Side-chain edits in a minibinder against the heme oxygenase HutZ

The target was the heme oxygenase HutZ from Chloroflexota, or possibly one domain of it.

Target sequence: MDAQSQQTLDQMIRTQRVASLGTLRDGAPFVSMTLFAAAADFSAFYILASRLAQHTQDLARDARVSLMIAETDANVADPQQLARVSMRCEIAVVPREANEYANARALYLTKFPQAEFLFGLGDFSLYRITPRAARFVAGFAKAFDLSANDLRQASKPAR

Starting minibinder, 64 residues: GREERSREAARLIEEVIDLVYNDPSISEEDREQARVLFEEAFLSPAIPVSLLRRALRILRRGRR

The site on HutZ included a helix bearing Gln114, Phe117 and Leu118, the nearby Phe112, Leu121, Asp123 and Phe124, a stretch from Ser50 to Gln54, and a strand from Met33 to Leu35. All structures were computer models, and every effect on binding was predicted from their interfaces rather than measured. Each mutant was made from, and compared with, the best design so far, called the parent.

The first mutant had alanine in place of Ser6 and arginine in place of Ala10 in the binder's first helix, plus methionine in place of Phe42 in its second. The starting design could not be placed reliably on HutZ, so the old contacts were unknown. Predicted affinity rose, and this mutant became the parent. Ala6 lay against the target's Phe117, Arg10 against Phe117 and Leu121, and Met42 against Phe124. A better fit to this hydrophobic patch probably helped, though no single edit could be credited.

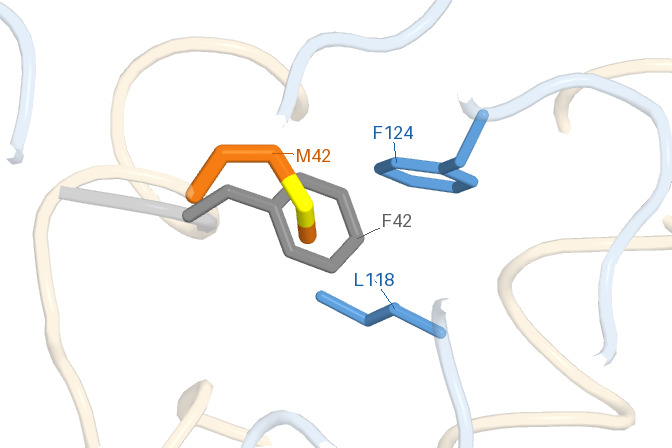
Methionine (orange) in place of binder Phe42 (gray), with target Leu118 and Phe124 in blue. Dashes in these pictures mark polar contacts in a single prediction; some don't hold up in repeat predictions, and the text doesn't count them.

Next came proline in place of Leu43, a second-helix residue resting on the target's Met33 and Thr34. Predicted binding was greatly reduced, and no dependable model of the complex emerged. Proline lacks the amide hydrogen used in helical hydrogen bonds, so it may have distorted the helix while removing leucine's packing.

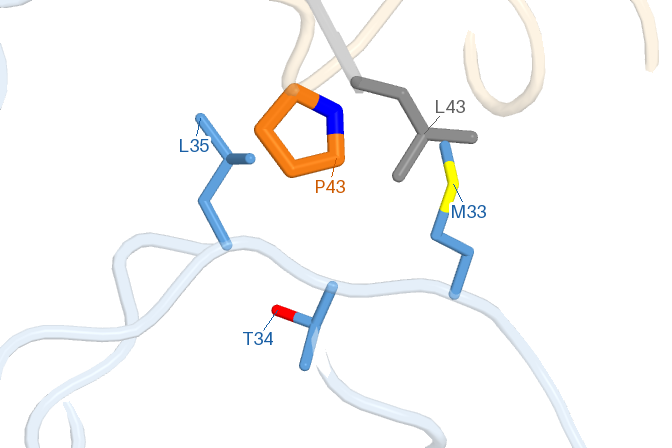
Proline in place of binder Leu43, with target Met33, Thr34 and Leu35.

Alanine in place of Arg10 restored the starting residue where arginine had touched the target's Phe117 and Leu121. This was a better predicted binder and became the parent. Ala10 touched only Phe117, but a small, helix-favoring residue plausibly suited that nonpolar surface better than a long, charged one. The gain over the start now rested on Ala6 and Met42, whose effects were not separated.

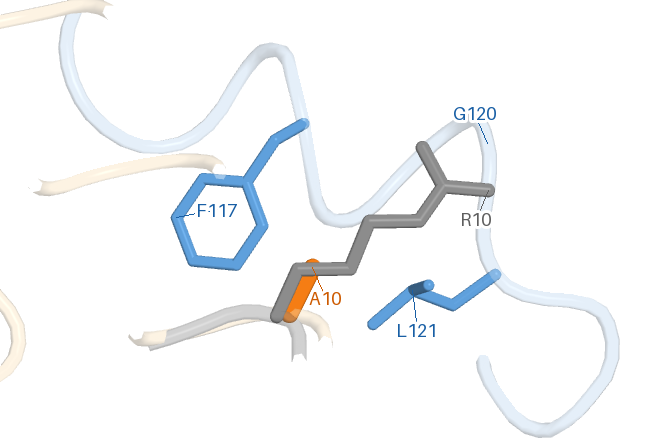
Alanine in place of binder Arg10, with target Phe117, Gly120 and Leu121.

One mutant combined glycine in place of Ala6, tryptophan in place of Ala10 and leucine in place of Pro45. Both alanines had met the target's Phe117, while Pro45, in the loop after the second helix, had met its Leu35 and Phe112. Predicted affinity fell sharply, leaving the binder's placement uncertain. A loosened helix, crowding by tryptophan or a reshaped loop could each have contributed.

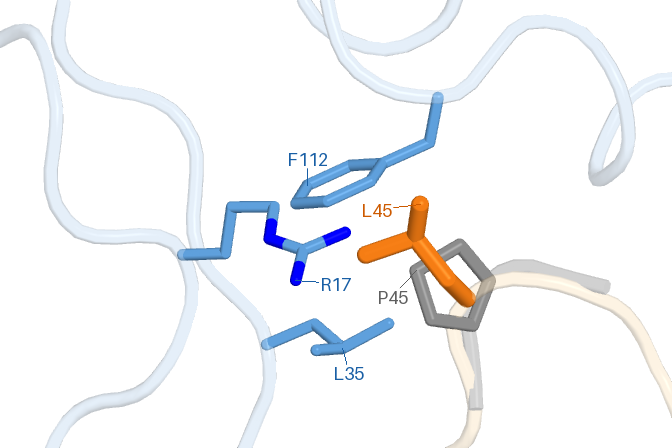
Leucine in place of binder Pro45, laid onto the parent's pose, with target Arg17, Leu35 and Phe112.

Leucine was tried in place of Glu39, which reached from the second helix to touch the target's Ala53 and hydrogen-bond to the backbone of Gln54. The mutant was expected to be a much weaker binder, and it had no convincing position on HutZ. Leucine's side chain cannot accept a hydrogen bond, so a polar anchor was probably lost.

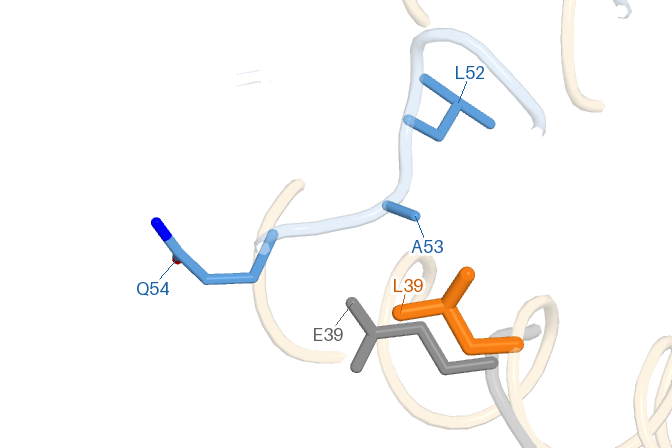
Leucine in place of binder Glu39, with target Leu52, Ala53 and Gln54.

In the first helix, leucine went in place of Ile17, which had leaned on the target's Asp123. Predicted binding was improved, and the edit was carried forward. Leu17 reached both Leu52 and Asp123 of the target. The binder's Tyr21 also gained packing and a hydrogen bond with Asp123, giving up a hydrogen bond to the target's Arg51 backbone. Moving the side-chain branch outward seemed to let both binder residues settle more favorably.

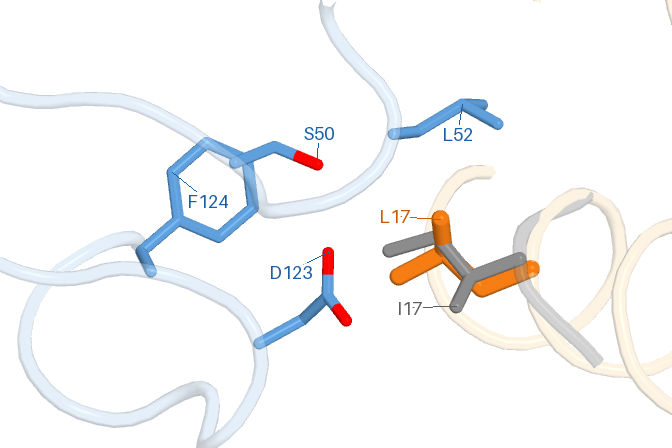
Leucine in place of binder Ile17, with target Ser50, Leu52, Asp123 and Phe124.

Another mutant carried lysine in place of Ala6, phenylalanine in place of the first helix's Val20 and arginine in place of Glu39. On the target, the alanine had touched Phe117, the valine had grazed Leu52, and the glutamate had held Ala53 and the Gln54 backbone. It was a far poorer predicted binder, with no trustworthy contacts to read. Losing glutamate's hydrogen bond was one plausible cause, but added charge or bulk at the other positions could also have mattered.

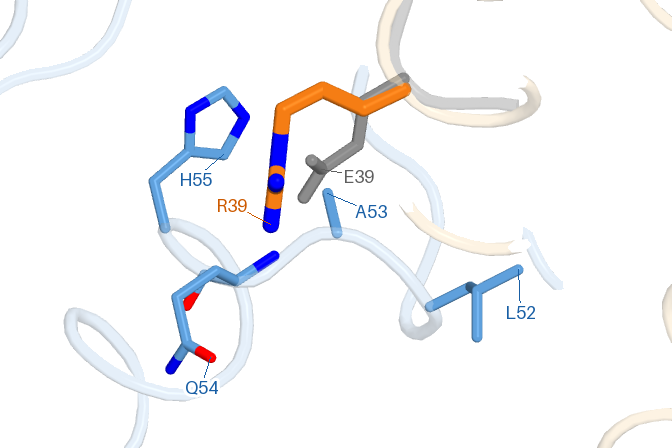
Arginine in place of binder Glu39, laid onto the parent's pose, with target Leu52 through His55.

Isoleucine was put in place of Tyr21, the first-helix residue that lay against the target's Asp123 and hydrogen-bonded to both it and the Leu52 backbone. Predicted affinity fell steeply. Ile21 merely brushed the target's Arg51, presumably because it had neither tyrosine's reach nor its hydroxyl.

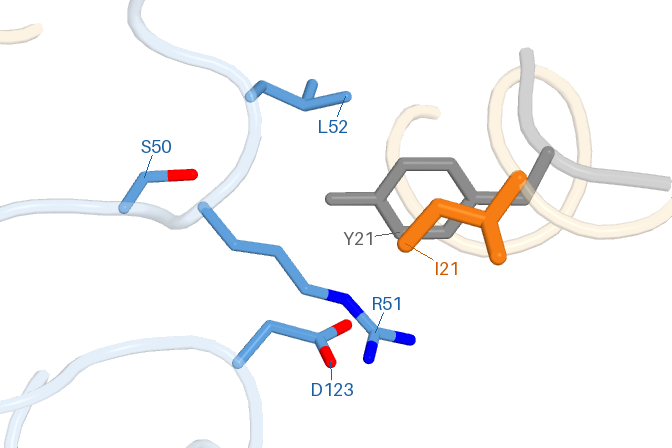
Isoleucine in place of binder Tyr21, with target Ser50, Arg51, Leu52 and Asp123.

Asparagine in place of Tyr21 changed the same partner of the target's Leu52 and Asp123. Predicted binding was again much reduced. Asn21 made no consistent contact, and the binder's Pro45 lost touch with the target's Phe112. Polarity alone was apparently insufficient on so short a side chain.

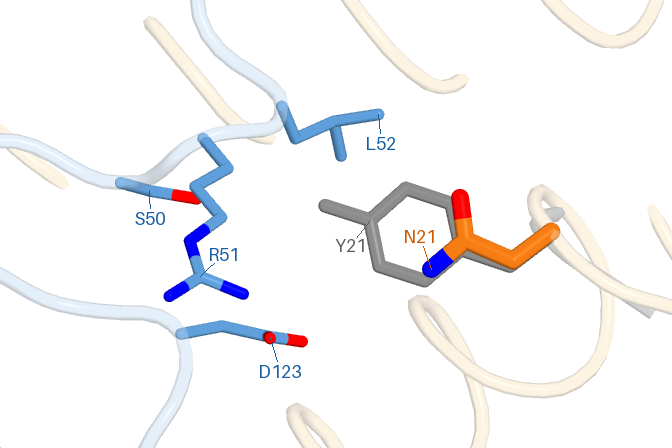
Asparagine in place of binder Tyr21, with target Ser50, Arg51, Leu52 and Asp123.

The next mutant had tyrosine in place of both Arg35 and Glu39 in the second helix, and phenylalanine in place of Pro45. The old residues had contacted the target at Leu52, at Ala53 and Gln54, and at Leu35 and Phe112, respectively. The result was expected to be a far weaker binder, and its docking was unresolved. The rings may have been too bulky, although their individual effects could not be told apart.

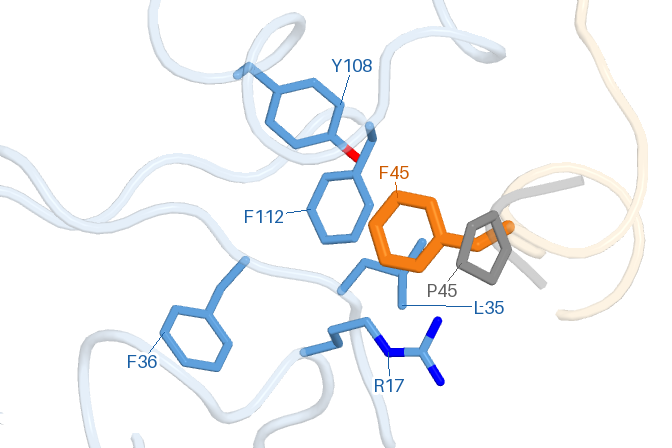
Phenylalanine in place of binder Pro45, laid onto the parent's pose, with target residues including Leu35, Tyr108 and Phe112.

A single edit put phenylalanine in place of Glu39, the partner of the target's Ala53 and Gln54 backbone. Predicted affinity fell a long way, and the complex could not be modelled with confidence. As with leucine, a nonpolar side chain seemed unable to stand in for a hydrogen-bond acceptor.

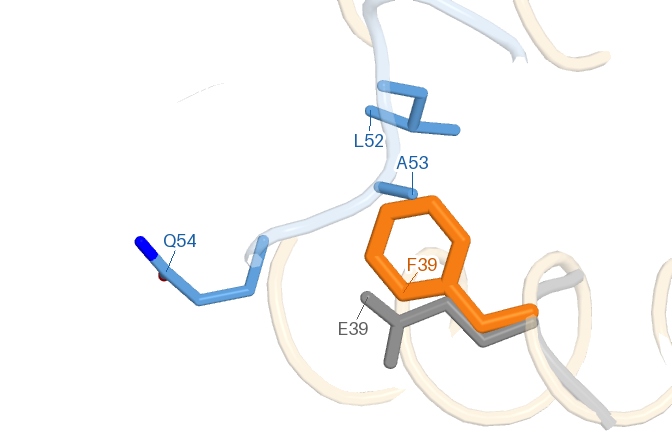
Phenylalanine in place of binder Glu39, laid onto the parent's pose, with target Leu52, Ala53 and Gln54.

Leucine in place of both Ala6 and Pro45 came together with threonine in place of Ile13. Ala6 had touched the target's Phe117, and Pro45 its Leu35 and Phe112, while Ile13 in the first helix had spanned its Phe117, Leu121 and Phe124. This was a much poorer predicted binder. Leu6 kept Phe117, but Thr13 and the binder's Ile47 lost it, and Leu45 traded the target's Leu35 for Arg17. New contacts did not compensate: the binder's Arg2 formed a salt bridge with the target's Glu116 and a hydrogen bond to its Pro113 backbone, and Met42 reached its Leu118. Thinner hydrophobic cover over Phe117 was a possible cause, though no edit was isolated.

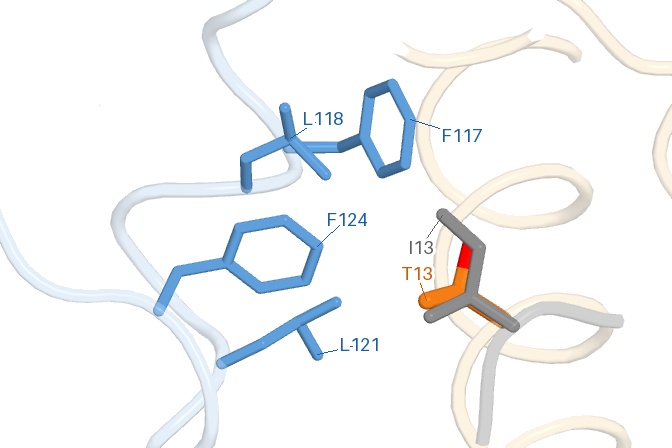
Threonine in place of binder Ile13, with target Phe117, Leu118, Leu121 and Phe124.

Lysine went in place of Leu17, which had nestled against the target's Leu52 and Asp123. Predicted binding was severely reduced, and no clear binding arrangement remained. Pairing with Asp123 might have looked attractive, but the position probably needed leucine's nonpolar shape more than an opposite charge.

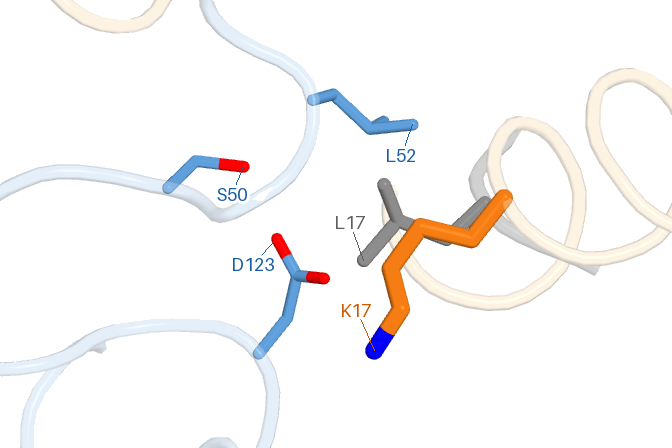
Lysine in place of binder Leu17, with target Ser50, Leu52 and Asp123.

A further mutant had aspartate in place of Ala10, valine in place of Leu43 and serine in place of the loop residue Ala46. Ala10 had met the target's Phe117 and Leu43 its Met33 and Thr34, whereas Ala46 only skimmed its Gln114. A large fall in predicted affinity followed, with the binder's position left in doubt. Charge beside an aromatic ring or valine's shorter reach could have been responsible, and serine could not be excluded.

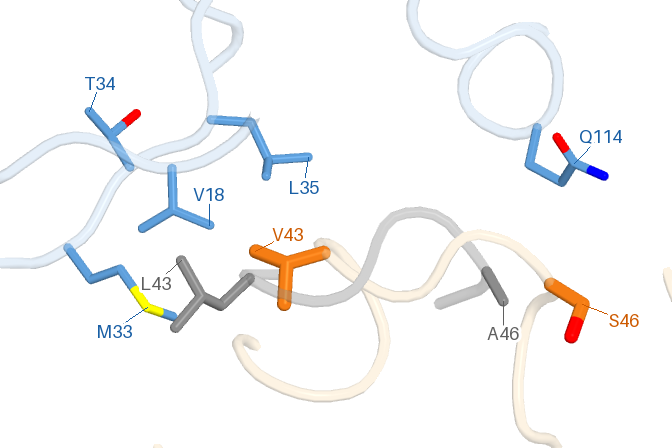
Valine in place of binder Leu43 and serine in place of Ala46, with target Val18, Met33, Thr34, Leu35 and Gln114.

Asparagine was tried in place of Arg2, which touched the target's Gln114 from the start of the first helix. Predicted binding was essentially unchanged, and the parent was kept. Asn2 had no persistent partner, suggesting that this peripheral contact contributed little.

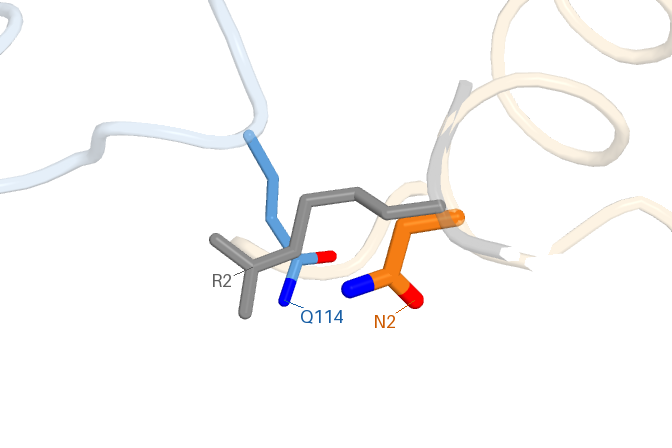
Asparagine in place of binder Arg2, with target Gln114.

Asparagine in place of Leu17 altered the residue lying against the target's Leu52 and Asp123. The mutant was expected to be a much weaker binder. Asn17 touched and hydrogen-bonded to Asp123 but missed Leu52. The binder's Tyr21 lost its hold on Asp123 and returned to the target's Arg51 backbone, while the backbone of binder Ala46 gained a hydrogen bond to the target's Gln114. The new bonds apparently could not repay the lost packing and tyrosine contacts.

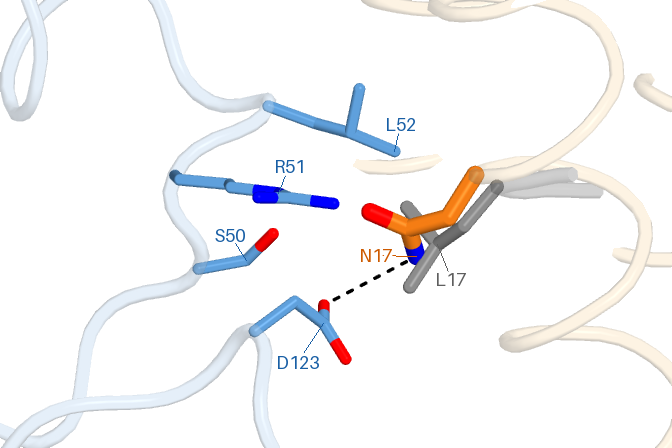
Asparagine in place of binder Leu17, with target Ser50, Arg51, Leu52 and Asp123.

The best design overall carried alanine in place of Ser6, leucine in place of Ile17 and methionine in place of Phe42. It was a far better predicted binder than the start, with a confidently modelled interface.

Final sequence: GREERAREAARLIEEVLDLVYNDPSISEEDREQARVLFEEAMLSPAIPVSLLRRALRILRRGRR

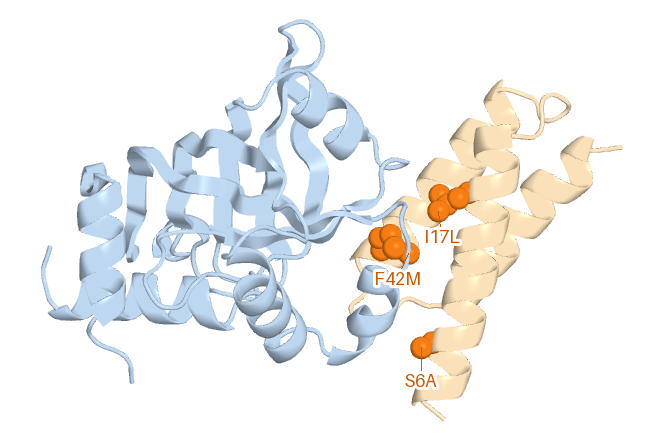
The final complex, with the target pale blue, the binder pale orange and side chains differing from the start as orange spheres.

The predictions favored nonpolar cover over the target's Phe117, Leu118, Leu121 and Phe124, supplied by small alanines at binder positions 6, 9 and 10 and by the larger Ile13, Phe38, Met42 and Ile47. The binder's Leu43 and Pro45 extended that packing to the target's Met33 to Leu35 strand and Phe112. Several of these positions were never edited alone, so their roles were inferred mainly from contacts.

The clearest predicted preferences in the binder were leucine at 17, a long, hydrogen-bonding tyrosine at 21, glutamate at 39 to meet the target's backbone, and alanine over arginine at 10. Position 2 tolerated asparagine. The predictions argued against polar or charged residues at 17, shorter side chains at 21, hydrophobic ones at 39 and proline at 43.